Q: The target is a bacterial thioesterase domain-containing protein, possibly just one domain of it, and the binder is a nanobody.

Target sequence: MGFRAPIRVCFGDIDNAGIVYYPRVMHYFHLAMEEFFGSELKIDYAEVIHRRKVSLPTVHLESDFRRRLAYGDRIDMEVTVRRIGRTSITWGYRGYRLREREELAVEGHNVTVCVNNDTFEKMEVPEWLRKTLLPYLREPLEK

Starting nanobody: EVQLVESGGGLVQAGGSLRLSCVASGIIVGLSMMAWYRQPPGNERDWVATISYKTIAYADSVKGRFTVSRDNAKNTLYLQMNSLEPEDTATYYCWDGEMNIWGQGTLVTVSS

A model of the two together, with the target as the first chain:
């Protein structure tokens, strides 16, 4: 059982035309990755950006919705590393909805690219990051 | 389509104040990691301030003078700049770190 980030489905004052379901899930994936860095890797994501000069913007995302998520639901978002490429990292996500039983409600993956935060250009995955992530590689995608 | 549009730049005398705005579409400002950067004339782009879900951070050169904030209802990021100095003269850029998207920038000129 891999790392899980706790996420609550919040409905604050996001009612302008009913903020659409899909953009919210994309954000949940990124928040879970940020929590993975801080909680599991012990490297705060803000430090990665500002001190190590690497950011990981998303360039591709796929998701499947298996069960509805409602206001107030709690999600344990499992984070895995699916692929470590030359300039990109593919992250796997499984979001378990926590009600009377734990049920898989959403799953997917995104592709982040390494961007140098001094030049703002795409860069190769730094060796420190590659070595740090390698133990978490699971269910790899071929490409 | 994600777009970031900055506004509020202009000419101001030293000691003055300006408020920059960054209106976003295609992302949710209140949930994104966003930042302000600036590029002084003839120099490289420098980090100014970051706001995320959990943190707000400032470059040492602007602490106590600049405040980053956001208005979720307007999907807008702000930079309040007080006690401006000539070295604050730069083009100011809004940045989204989730997708690496930049605005076109707004020029701030601080005169002596």
């Amino acid at each position: 059982m891999g790392f899980r980030a706790p996420i609550r489905v919040c409905f604050g004052d996001i009612d302008n035309a009913g903020i659409v379901y899909y953009p919210r899930v994309m954000h949940y994936f990124h928040l879970a990755m940020e929590e993975f860095f801080g909680s599991e890797l012990k490297i705060d994501y803000a430090e990665v950006i500002h001190r190590r000069k690497v950011s990981l913007p998303t360039v591709h995302l796929e998701s499947d919705f298996r069960r509805r998520l409602a206001y107030g639901d709690r999600i344990d978002m499992e984070v895995t590393v699916r692929r470590i490429g030359r300039t990109s990292i593919t992250w796997g996500y499984r979001g378990y909805r926590l009600r009377e039983r734990e049920e898989l409600a959403v799953e997917g993956h995104n592709v982040t690219v390494c961007v140098n935060n001094d030049t703002f250009e795409k860069m190769e995955v730094p060796e420190w990051l590659r070595k740090t992530l390698l133990p978490y590689l699971r269910e790899p995608l071929e490409k | 389509e994600v777009q970031l549009v900055e506004s509020g730049g202009g000419l101001v005398q030293a000691g003055g104040s300006l408020r920059l705005s960054c209106v976003a579409s295609g992302i949710i400002v209140g949930l994104s990691m966003m930042a302000w950067y600036r590029q002084p004339p003839g120099n490289e782009r420098d980090w100014v301030a970051t706001i995320s879900y959990k943190t707000i951070a400032y470059a040492d050169s602007v602490k106590g003078r600049f405040t980053v904030s956001r208005d979720n209802a307007k999907n807008t990021l702000y930079l309040q700049m007080n006690s401006l100095e000539p070295e604050d003269t730069a083009t100011y850029y809004c940045w989204d770190g989730e997708m690496n998207i930049w605005g076109q920038g707004t020029l701030v000129t601080v005169s002596s």

What is the site like?

A: It spans helices and loops, mixing nonpolar side chains with histidines and charged groups. Every structure and outcome here is computed, and none comes from an experiment. Numbering runs sequentially along each chain, not by an antibody scheme.

Q: In CDR1, binder L31 rests against target H27, which S32 only grazes. What does L31->D + S32->P do?

A: It is predicted to weaken binding, and the nanobody has no reliable placement. Losing a nonpolar contact or constraining the loop with proline could be responsible.

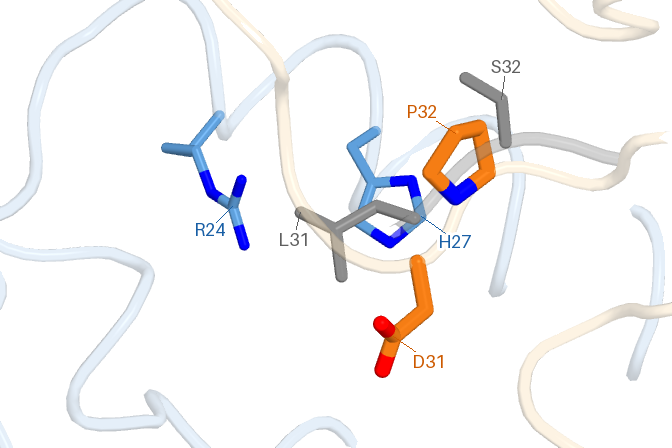
L31->D + S32->P near target R24 and H27, with old side chains gray, new ones orange and target residues blue. The close-ups each come from a single predicted structure, whose polar contacts are dashed; some don't hold up in repeat predictions, and the text doesn't count them.

Q: What about L31->F + E98->D + N100->R? Binder L31 touches target H27; E98 hydrogen-bonds to target H27 and the T58 backbone, lying against H30 and near E34; N100 meets target P57.

A: The predicted effect is negative, so the starting design remains the running best. With the pose uncertain, contacts cannot explain the loss.

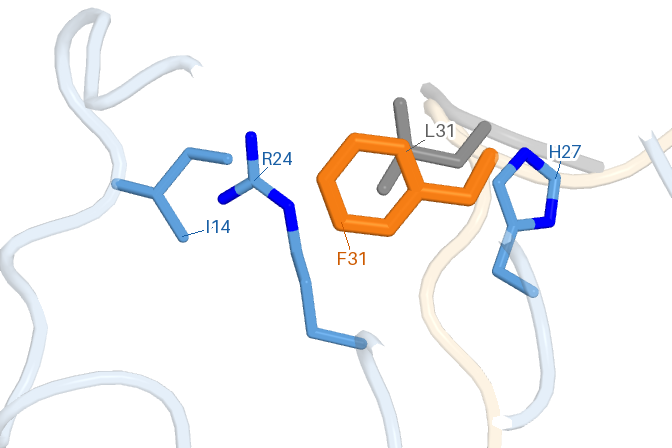
L31->F, overlaid on the earlier pose, near target I14, R24 and H27.

Q: And M33->V + T50->K + M99->H? Binder M33 lies against target Y45 and I49, T50 hydrogen-bonds to target H50, and M99 brushes target P57 and T58.

A: This variant is computed to be unfavorable. No dependable pose emerges, though valine may lack methionine's reach and lysine may fit poorly beside target H50.

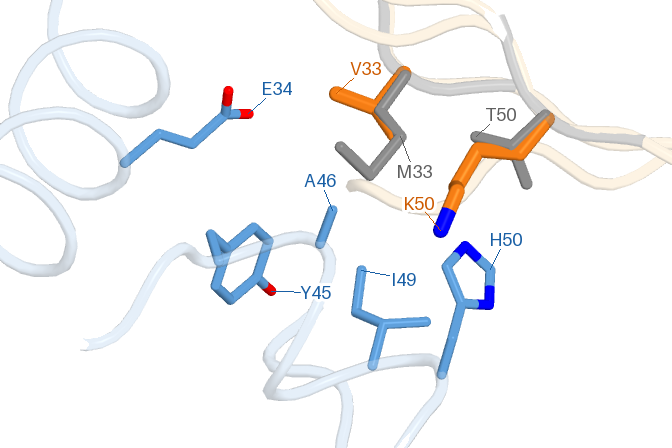
M33->V + T50->K, overlaid on the earlier pose, near target Y45, I49 and H50.

Q: Binder K54 forms a salt bridge with target E35, and N100 touches target P57. How does K54->R + N100->S fare?

A: It is predicted to strengthen binding and becomes the running best. R54 keeps the bridge and also packs against target E35, while S100 still meets P57, although binder R45 leaves target F120. Arginine's broader end may help, but neither substitution is tested alone.

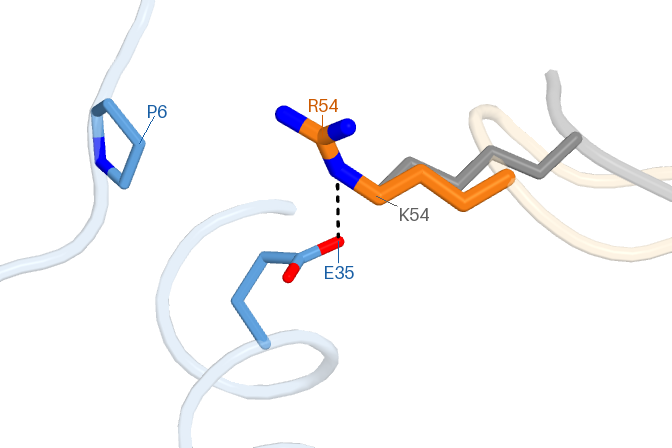
K54->R beside target P6 and E35.

Q: What follows from I28->D + M33->R + Y53->I? Binder I28 contacts target R24 and H27, M33 touches target E34, Y45 and I49, and Y53 leans on target L31.

A: The predicted effect is strongly negative, with no trustworthy pose. Putting charges at two nonpolar packing positions is a plausible cause, as is losing the aromatic ring.

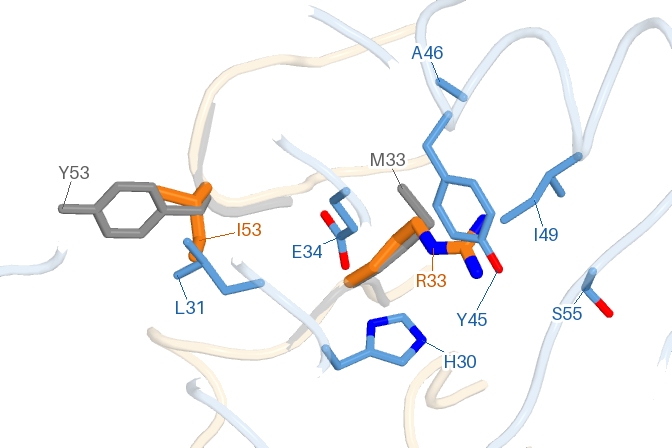
M33->R + Y53->I, overlaid on the earlier pose, near target L31, E34, Y45 and I49.

Q: What about E98->H alone? The binder's glutamate contacts target H27 and H30 and pairs backbones with target T58.

A: This is computed to be favorable and is carried forward. H98 keeps those contacts, reaches target M26, and adds hydrogen bonds with target E34 and H30. Elsewhere, binder T55 gains target A46, while M33 and R54 lose some packing. The likely benefit is replacing a negative charge near target E34 with a hydrogen-bond donor.

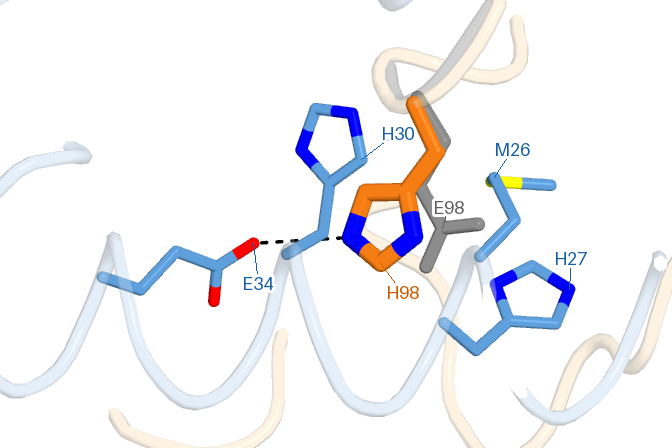
E98->H among target M26, H27, H30 and E34.

Q: Binder S100 sits against target P57. What happens with S100->F?

A: Binding is predicted to weaken sharply, and the pose becomes uncertain. The ring may be hard to accommodate with the loops as they stand in this design, but no contacts establish that.

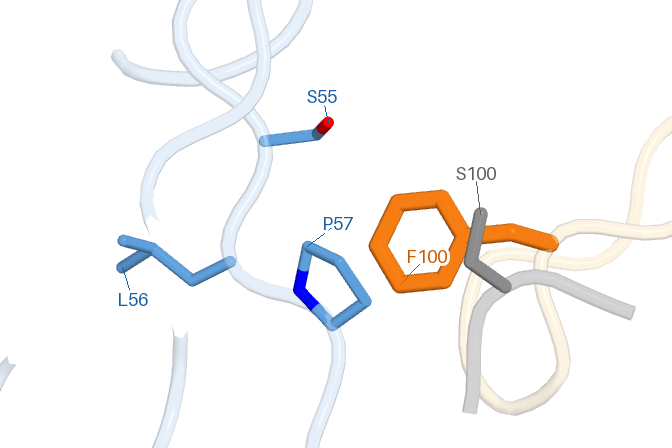
S100->F beside target S55, L56 and P57.

Q: And L31->I + R54->H + T55->R? Binder L31 touches target H27 and L31, R54 pairs with target E35, and T55 hydrogen-bonds to target D44 and touches A46.

A: The combination is computed to be very unfavorable. I31 meets target H27 and Y28, H54 has only a hydrogen bond to target E35, and binder I28 loses its backbone bond to target H27. R55 gains a salt bridge with target D44, which apparently cannot offset the other changes.

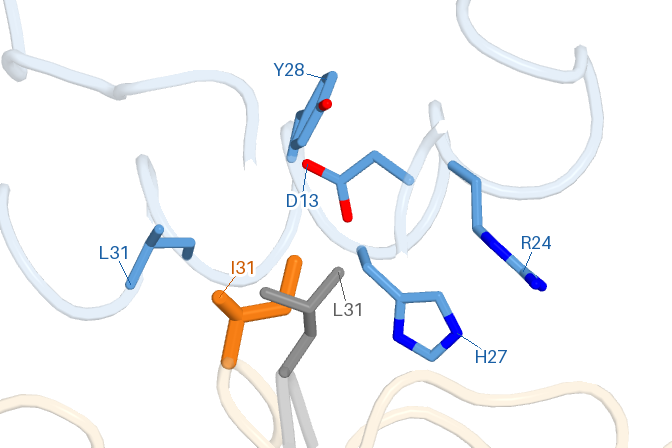
L31->I near target H27, Y28 and L31.

Q: Binder S52, in CDR2, has no consistent target contact. Does S52->G matter?

A: Predicted binding is essentially unchanged, so the running best keeps serine. Glycine makes no lasting contact either, which probably explains the indifference. Binder R54 gains packing on target E35 as T55 loses it on target A46.

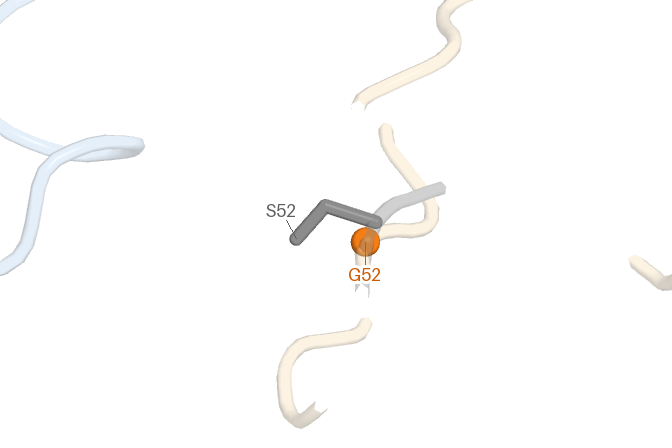
S52->G, with no target residue close enough to draw.

Q: How about R54->T + T55->I + G97->S? Binder R54 bridges to target E35, T55 contacts target D44 and A46, and G97 skims target H30 and P57.

A: A large weakening of binding is predicted, without a settled pose. Threonine cannot keep the salt bridge, nor isoleucine the side-chain hydrogen bond, so CDR2 may lose its hold on these acidic residues.

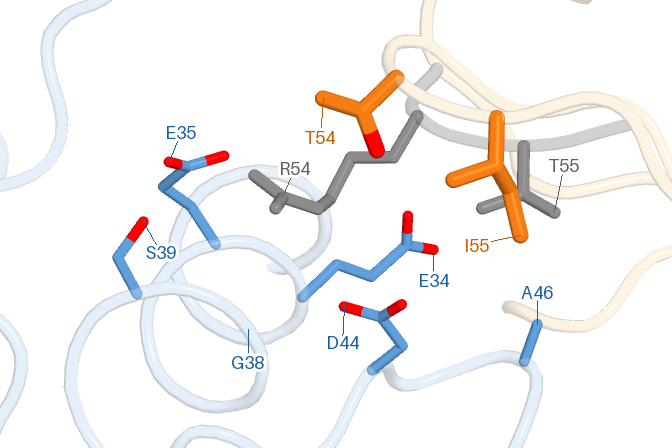
R54->T + T55->I near target E35, D44 and A46.

Q: What does G30->R + S52->G + G97->V do? Binder G30 and S52 lack stable contacts, and G97 only skims target H30 and P57.

A: The predicted effect is positive, and all three enter the running best. R30 touches target C10 and forms a salt bridge with D13, V97 packs against target I49, and G52 grazes target E34. Neighbors adjust: binder M33 trades target I49 for E34, for instance, and H98 gains target Y45. Since S52->G alone is neutral, the added side chains probably matter more, though their shares are unknown.

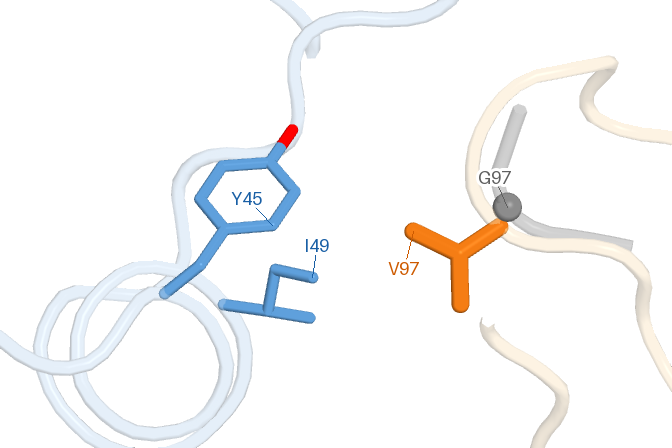
G97->V beside target Y45 and I49.

Q: And I28->V + R54->K + S100->F? Binder I28 contacts target R24 and H27, R54 pairs with target E35, and S100 touches target P57.

A: This variant is predicted to strengthen binding and becomes the running best. V28 and K54 preserve the existing contacts, while F100 nestles against target P57, V115 and F120, and binder W95 loses touch with F120. That nonpolar patch plausibly suits a ring. Yet S100->F alone is strongly unfavorable in the earlier design, so its fit seems to depend on other substitutions, perhaps nearby V97.

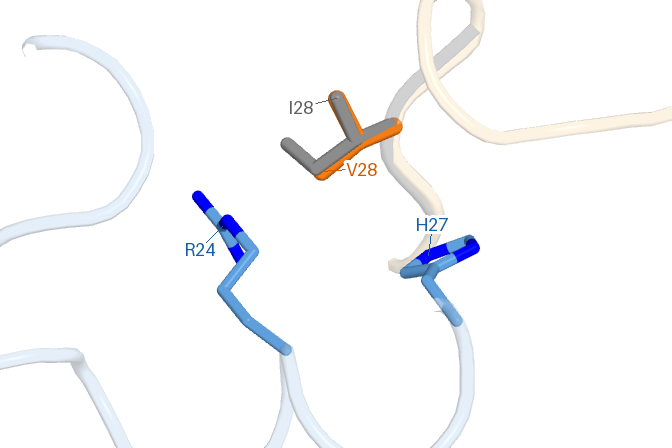
I28->V beside target R24 and H27.

Q: Binder R30 contacts target C10 and D13, and T50 hydrogen-bonds to target H50. What about R30->K + T50->R?

A: It is computed to be highly unfavorable, leaving no reliable pose. Both variants with a long, positive residue at binder position 50 do poorly, suggesting crowding, but neither isolates that change.

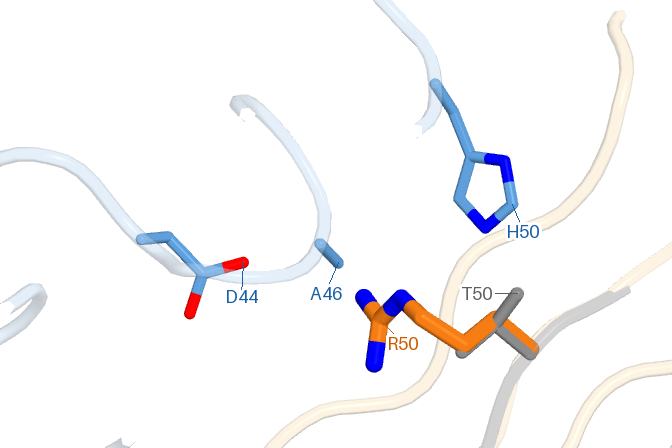
T50->R, overlaid on the earlier pose, near target D44, A46 and H50.

Q: How does L31->W + T55->R + H98->I fare? Binder L31 touches target H27 and L31, T55 bonds to target D44, and H98 engages target H30, E34, Y45 and T58.

A: The predicted effect is heavily negative, and the placement is unresolved. Isoleucine cannot reproduce the hydrogen bond to target E34, and tryptophan may be too bulky.

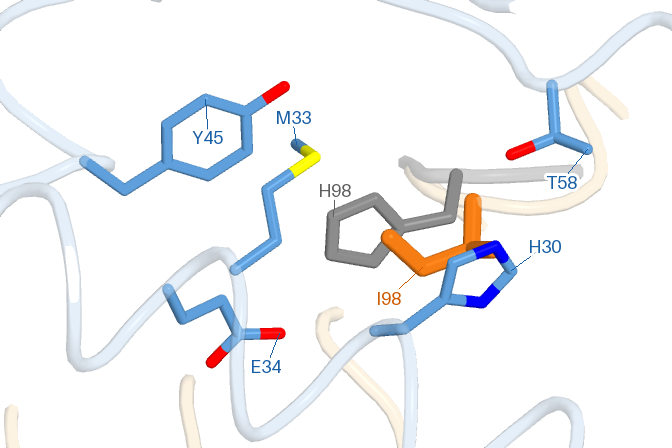
H98->I, overlaid on the earlier pose, near target H30, E34, Y45 and T58.

Q: What about R30->S + L31->N + F100->E? Binder R30 meets target C10 and D13, L31 meets target H27 and L31, and F100 covers target P57, V115 and F120.

A: Binding is predicted to weaken greatly, with no convincing pose. Likely costs include removing a salt bridge and putting a charge against a nonpolar patch.

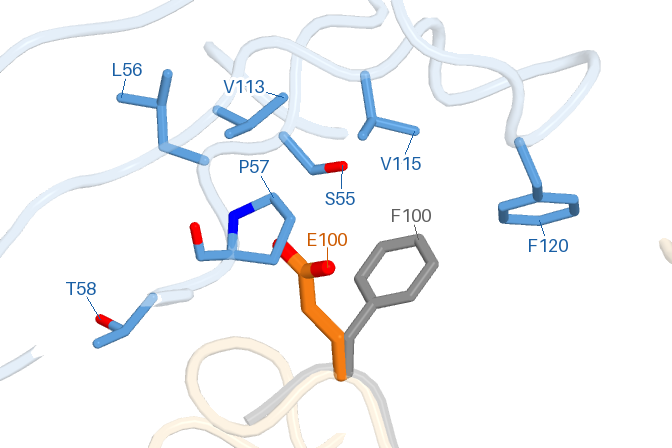
F100->E, overlaid on the earlier pose, near target P57, V115 and F120.

Q: Which design comes out best overall?

A: The one carrying I28->V + G30->R + S52->G + G97->V + E98->H + N100->F, with position 54 back at lysine. It is predicted to bind far more strongly than the start, with a confidently modelled interface.

Its sequence: EVQLVESGGGLVQAGGSLRLSCVASGIVVRLSMMAWYRQPPGNERDWVATIGYKTIAYADSVKGRFTVSRDNAKNTLYLQMNSLEPEDTATYYCWDVHMFIWGQGTLVTVSS

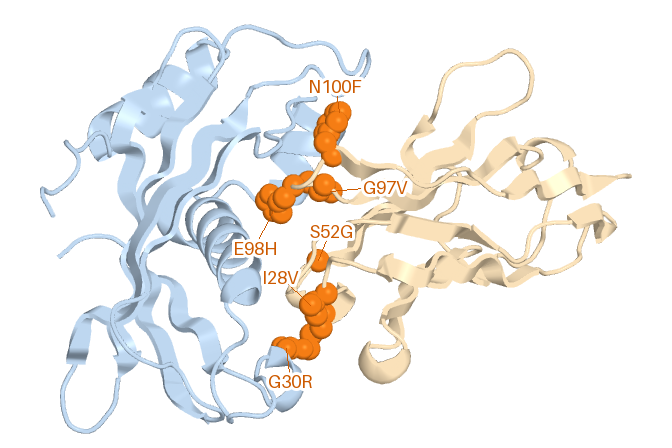
The whole final complex, with the target pale blue, the binder pale orange and side chains that differ from the start as orange spheres.

Q: What does this target want from a binder?

A: In CDR3, the predictions favor histidine at 98, bonding to target E34, the only gain isolated by a single substitution. Within combinations, they favor valine at 97 against target I49 and phenylalanine at 100 against target P57, V115 and F120, although that ring depends on its context.

In CDR1, the favored design pairs arginine at 30 with target D13, and keeps nonpolar residues at 28 and 31 against target H27 and at 33 against target Y45. CDR2 offers a positive charge at 54 for target E35, with small hydroxyl side chains at 50 and 55 for target H50 and D44. Framework aromatics Y37, W47 and W102 cover target H50 and F120.

The predictions argue against charges at binder positions 28, 31 and 33, long basic residues at 50, acids at 98 or 100, and giving up the salt bridges. Most of those warnings come from combined substitutions, so they are less certain for any single position.